The target is a fimbrial operon regulator from Enterobacterales. The site is a mostly helical patch with an adjoining loop, and the binder is a nanobody. Every structure and binding effect described here is computed, not measured.

Target sequence: MIYPIFIKLIENRLWKEKNTKLIKTYDTKAIHQYLGKEIRSKRKAIGLTGEDLAKKLNVSQQQVSRYETAESKISFEKLLLISDVLDLNIQYLLKVIISDKFKIISDD

Starting binder: AVQLQASGGGFVQPGGSLRLSCAASGFQSIFAKIGWFRQAPGKEREFVSAIRWSDGSTYYADSVKGRFTISRDNSKNTVYLQMNSLRAEDTATYYCARPVGLSEGNFTRPDYVSVWGQGTQVTVSS

Predicted complex (target, then binder):
């Protein structure tokens, strides 16, 4: 009884230390570059100008350009609206974003 | 690409019924709605009804509530509009549409439609 509990406490500590040393951070710049490329590609595929999209998002054409080039971050609410307007598969986009492709192991 | 094909229009007497069909495919958004707008001669297109594909949530213009029922058949990728108790003022060209926008204030507006199907004529006359 006591020996298995002690082993379990050691295993939990080692698990925590392993997961702490494997600090998973996301490359936020690369994520927004990915989103911007997907937005531009889909907008062009359905024949919308940057101005057409800007009107539907209630933002300036310059702001659409900044989203598409990743010069501006996209708020979650805007991403939801963009995904509906452009018929983006947000479930797929999220799967790509959380994949190992955008993960960074921090060395500090 | 989103593709919409509407059918089922025709002539009917007041009080009669018709069912419109819209074969709908190619949308990927979890917010995707498919619905109907109509245009009477000399008027702008107006919202009739929509259904969200993912959860079946329905929306109706006040003028058709209680008389029209929108539904979907996932196995046939088809949206139906059952129009009962038809009136002369329901006479219009009906368009299947893919409205966009997350609020009713947006997706009920014709300028927030991303794809229009071809029109089908509904005529309600004695």

Numbering is sequential along each chain, not an antibody scheme. The site combines the target's acidic Asp84 and Asp87, hydrophobic Leu80, Leu81, Val85 and Ile90, and basic Lys56. Each candidate is made from and compared with the parent sequence, the best design so far.

## Candidate 1

Is binding preserved in the variant with F27R, L102H and Y112E?

Prediction: No, it's reduced. In the parent, binder Leu102 rests against target Leu80, Leu81 and Asp84, Tyr112 meets target Lys56, and Phe27 grazes target Asp87. The variant cannot be placed reliably. Losing hydrophobic surface may hurt, but no single change can be blamed.

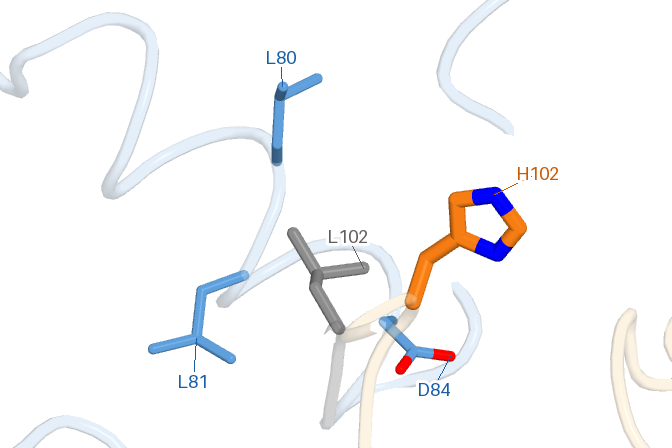
L102H overlaid on the parent's pose near target Leu80, Leu81 and Asp84, with the old side chain gray, the new orange and target residues blue. Here and below, any dashes link polar atoms that lie close in one sampled model; the discussion ignores those that don't recur across predictions.

## Candidate 2

Will the target be bound less tightly after D111S?

Prediction: No, about equally tightly, so the parent stays. Binder residue 111, in CDR3, hydrogen-bonds to target Lys56 through the backbone in both versions, which probably explains the tolerance.

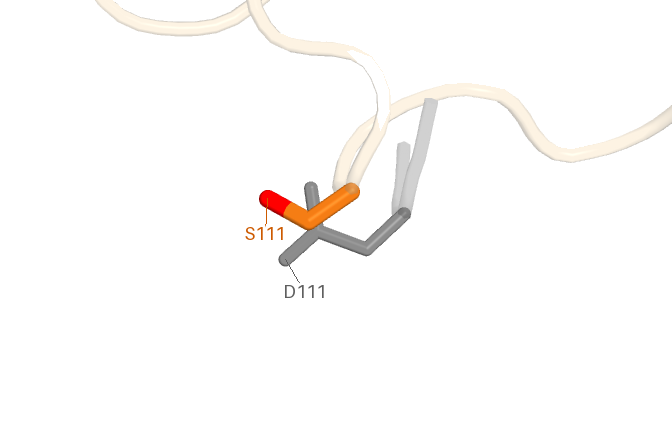
Close-up of D111S on the binder.

## Candidate 3

How do Q28K, F31W and K33R alter the interaction with the target?

Prediction: The interaction is diminished. In the parent's CDR1, Gln28 makes a backbone hydrogen bond to target Asp87, Phe31 lies against target Leu80 and Asp84, and Lys33 forms a salt bridge with that aspartate. Larger side chains may fit poorly, but no dependable pose shows this.

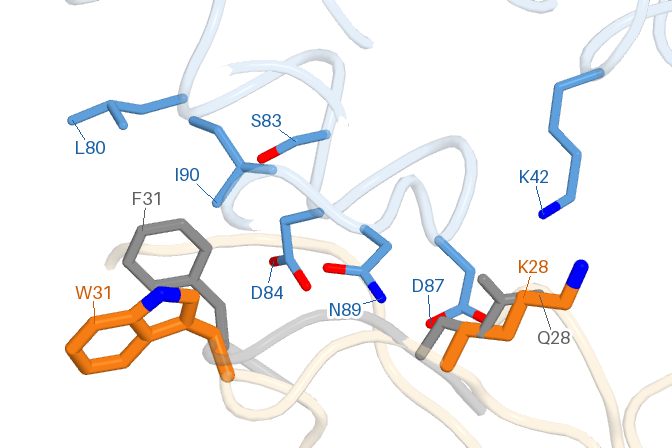
F31W and Q28K overlaid on the parent's pose, near target Leu80, Asp84, Asp87 and Asn89.

## Candidate 4

What happens to binding when the binder carries G26K, K33L and R98I?

Prediction: Binding probably deteriorates. Binder Gly26 hardly reaches the target, but Lys33 and Arg98 both form salt bridges with target Asp84, and Arg98 also with target Asp87. The variant's placement is uncertain. Hydrophobic replacements cannot pair these charges, a plausible cause.

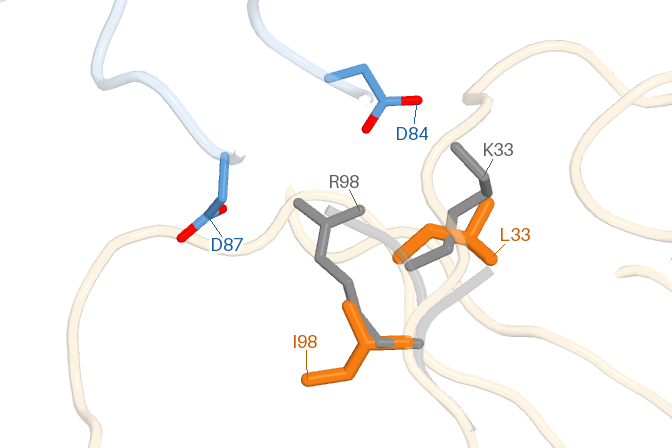
R98I and K33L overlaid on the parent's pose, near target Asp84 and Asp87.

## Candidate 5

How does the Q28W variant fare compared with the parent sequence?

Prediction: It fares worse. Besides its backbone bond, binder Gln28 leans on target Asn89. Tryptophan yields no reliable pose, perhaps because its rigid ring is too bulky beside this target loop.

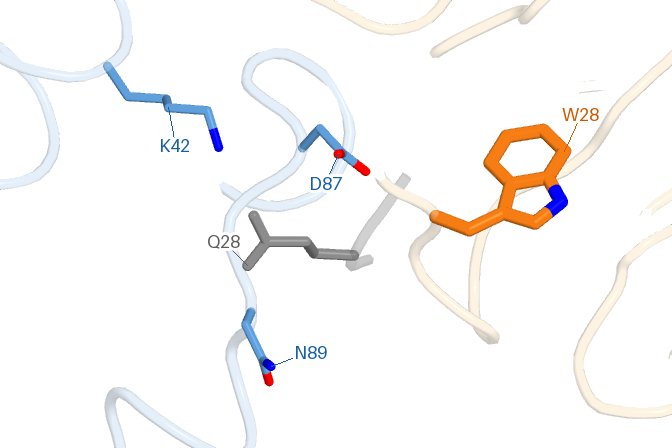
Q28W overlaid on the parent's pose, near target Lys42, Asp87 and Asn89.

## Candidate 6

F27Y, S29I and I30N: good idea or bad idea for binding?

Prediction: Bad idea; computed binding drops. Binder Phe27 is peripheral, Ser29 sits against target Asp87, and Ile30 meets target Ile90 and Gln91. The changes may crowd the aspartate and weaken a hydrophobic contact, though the variant has no trustworthy pose.

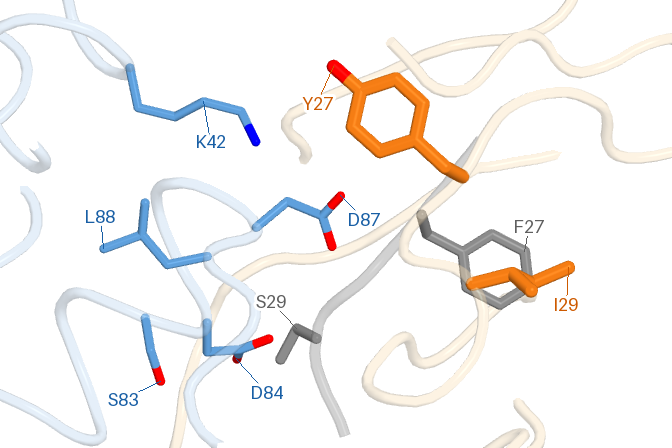
S29I and F27Y overlaid on the parent's pose, near target Asp84, Asp87 and Leu88.

## Candidate 7

Is binding preserved in the F31L variant?

Prediction: Preserved and improved, so F31L is carried forward. Like phenylalanine, binder Leu31 contacts target Leu80 and Asp84, while binder Leu102 loses its contact with that aspartate. Leucine keeps the hydrophobic pairing, but the contacts do not explain the gain.

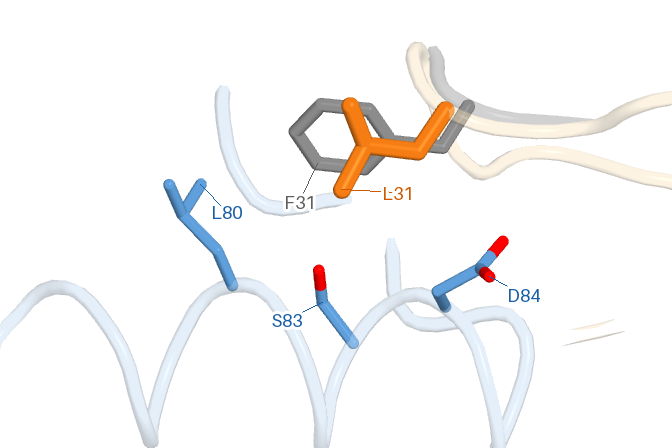
F31L beside target Leu80, Ser83 and Asp84.

## Candidate 8

Will the target be bound less tightly after N106Q?

Prediction: No, more tightly, and N106Q joins the parent. Binder Asn106, in CDR3, has no consistent partner, whereas Gln106 just reaches target Lys56 and Leu81. The extra length may help, although the contact is faint and binder Ile30 loses touch with target Ile90.

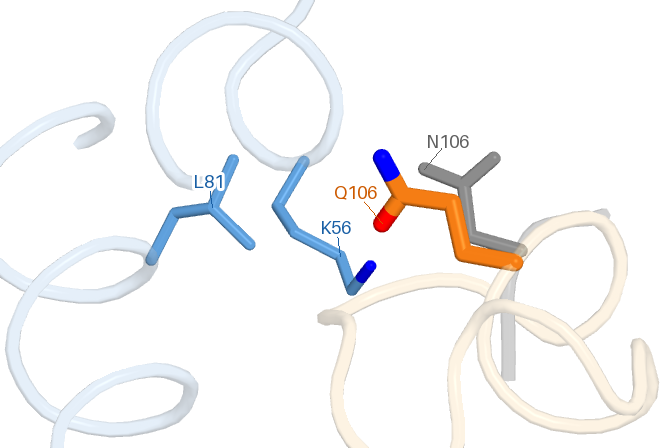
N106Q beside target Lys56 and Leu81.

## Candidate 9

How do L31V, Q106E and S114W alter the interaction?

Prediction: It is greatly diminished. Binder Val31 still meets target Asp84 but no longer Leu80, and binder Ser29 loses its packing against target Asp87. Binder positions 106 and 114 remain marginal contacts. Valine may be too short, though its effect is not isolated.

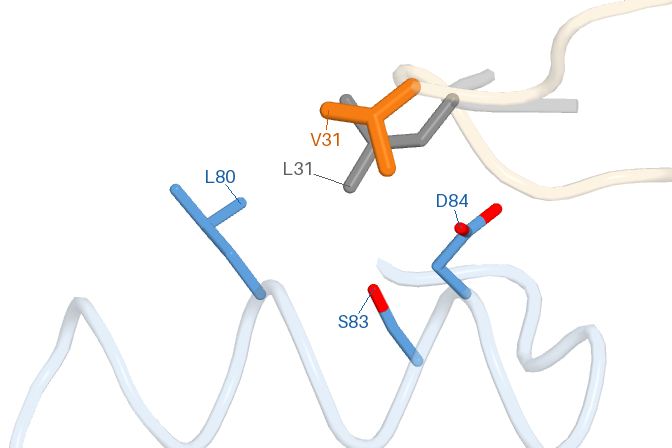
L31V beside target Leu80, Ser83 and Asp84.

## Candidate 10

What happens to binding when the binder carries Y112D?

Prediction: Binding probably deteriorates sharply. Binder Tyr112 lies against target Lys56, and aspartate gives no credible pose despite offering the opposite charge. This suggests that the position needs to cover lysine's hydrocarbon stem, which a short acid does poorly.

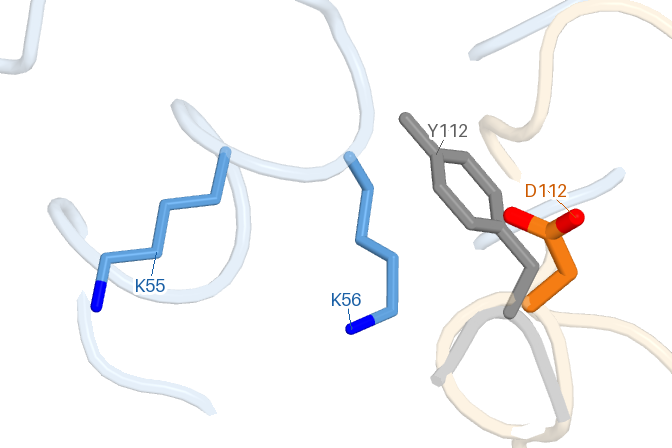
Y112D overlaid on the parent's pose, near target Lys55 and Lys56.

## Candidate 11

How does F27R fare against the parent sequence?

Prediction: It fares far worse. Binder Phe27 only brushes target Asp87, and the variant has no dependable placement, so contacts do not explain the loss. The ring may support the shape of CDR1.

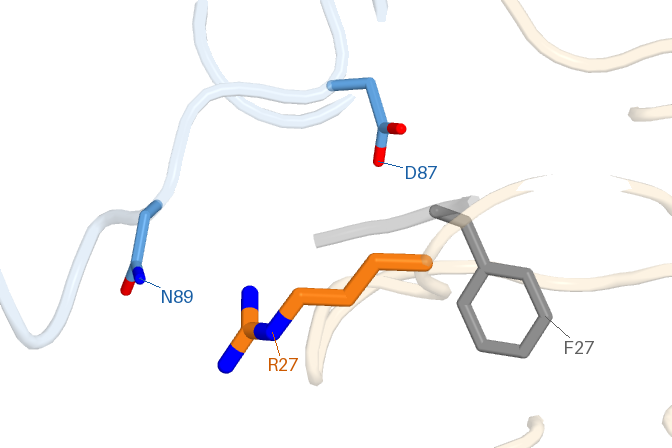
F27R beside target Asp87 and Asn89.

## Candidate 12

Is G26V a good or bad idea for binding?

Prediction: Neither, really. Modelled binding holds steady, and the parent stays. Binder Gly26 skims target Asp87, and valine makes no lasting contact. Binder Gln28 gains packing against target Asp87 and Asn89, without evident benefit.

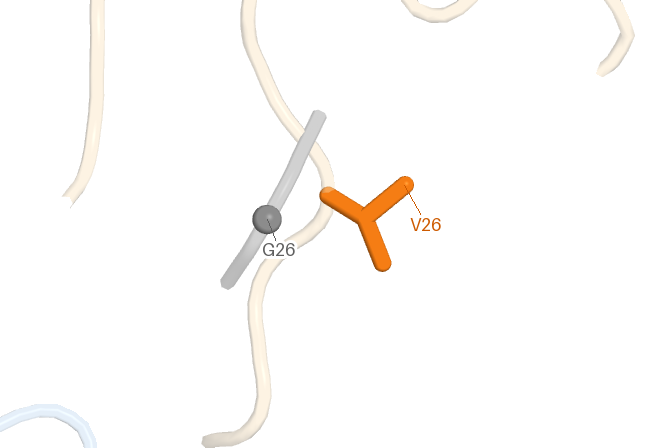
Close-up of G26V on the binder.

## Candidate 13

Is binding preserved in the Y112M variant?

Prediction: Preserved and improved, so Y112M is kept. Binder Met112 rests on target Lys56, as tyrosine does. A flexible, nonpolar chain may follow the lysine's stem more closely, which also fits the poor result with aspartate.

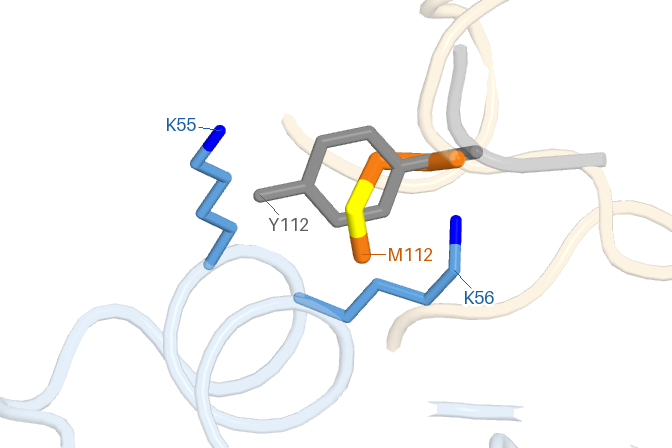
Y112M beside target Lys55 and Lys56.

## Candidate 14

Will the target be bound less tightly after L31F, Q106E and D111S?

Prediction: No, more tightly, and all three are carried forward. Each position keeps its target partners: Leu80 and Asp84 for Phe31, a faint touch of Leu81 for Glu106, and Lys56 for Ser111. Elsewhere, binder Ser29 gains a hydrogen bond and packing with target Asp84, Ile30 regains target Ile90, and Arg98 loses packing against target Asp87. CDR1 may be seated better, but no single change earns the credit.

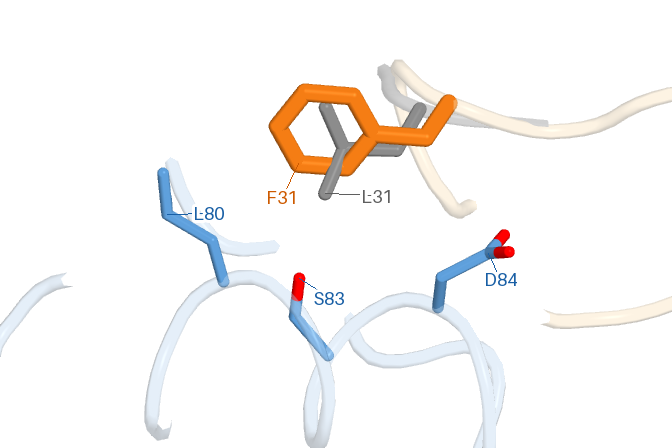
L31F beside target Leu80, Ser83 and Asp84.

## Candidate 15

How does P99N alter the interaction?

Prediction: It is greatly diminished. Binder Pro99 scarcely contacts target Asp84, yet the variant cannot be positioned with confidence. Proline's rigidity may hold its CDR3 neighbours, Arg98 and Val100, against the target.

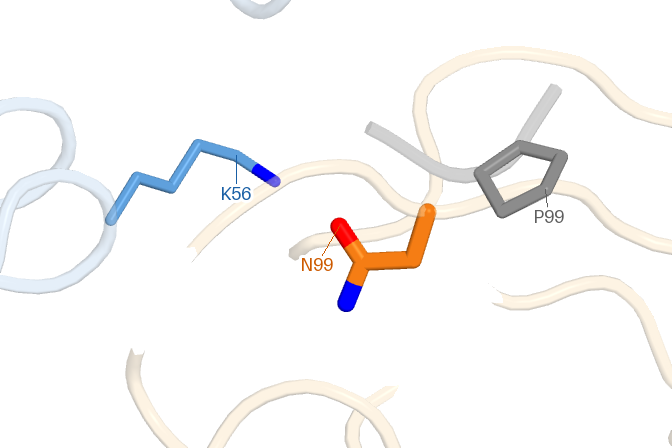
P99N overlaid on the parent's pose, near target Lys56.

## Candidate 16

What happens to binding with Q28G, A32S and M112Y?

Prediction: Binding probably falls steeply. Glycine removes the binder side chain that meets target Asn89, Ala32 only grazes target Asp84 in the parent, and M112Y undoes an earlier gain beside target Lys56. With no reliable pose, the share of each is unclear.

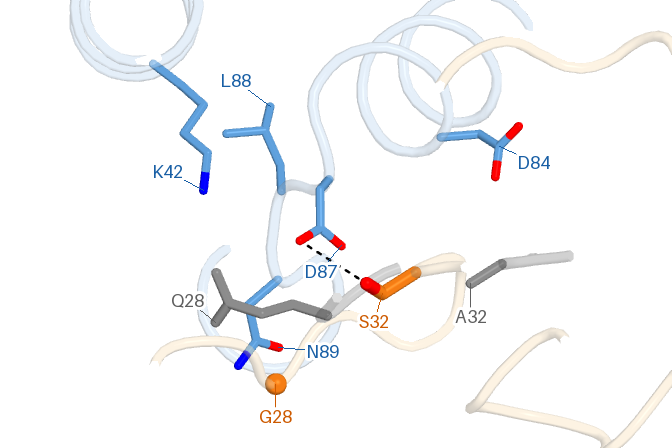
Q28G and A32S overlaid on the parent's pose, near target Asp84, Asp87 and Asn89.

## What the target wants

Candidate 14 is the best overall. It differs from the start by N106E, D111S and Y112M and is predicted to bind far better, with moderate confidence in the modelled interface.

Final binder: AVQLQASGGGFVQPGGSLRLSCAASGFQSIFAKIGWFRQAPGKEREFVSAIRWSDGSTYYADSVKGRFTISRDNSKNTVYLQMNSLRAEDTATYYCARPVGLSEGEFTRPSMVSVWGQGTQVTVSS

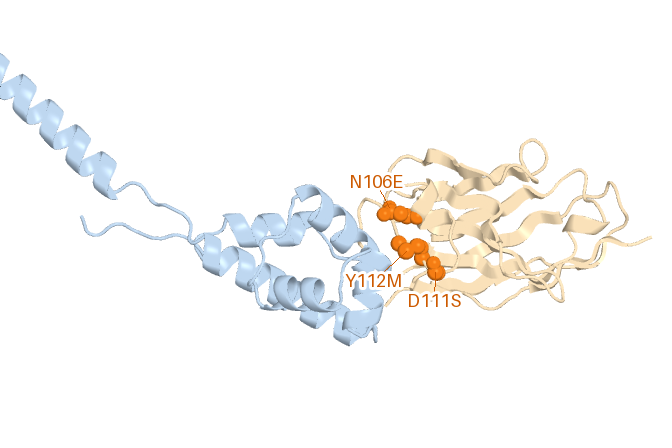
The final complex, with the target pale blue, the binder pale orange and side chains that differ from the start as orange spheres.

The predictions favor a binder that meets target Asp84 and Asp87 with positive Lys33 and Arg98, supported by a small, polar Ser29 and backbone hydrogen bonds at positions 28, 29 and 101. Around this core, the binder's hydrophobic Ile30, Phe31, Val100 and Leu102 cover target Ile90, Leu80, Val85 and Leu81. At binder position 31, leucine beats phenylalanine as a lone change, although phenylalanine returns in the best combination.

Beside target Lys56, the predictions favor a long, uncharged side chain at binder position 112, with methionine ahead of tyrosine. Binder position 106 does better with glutamine than asparagine, while glutamate appears in both a winning and a losing combination. Positions 26 and 111 tolerate the changes tried.

The predictions argue for keeping the binder's Phe27 and Pro99, despite their slight contacts, and for avoiding tryptophan at 28 and aspartate at 112. Less certainly, because these come only in combinations, they disfavor removing the salt bridges, making 30 or 102 polar, and placing valine or tryptophan at 31.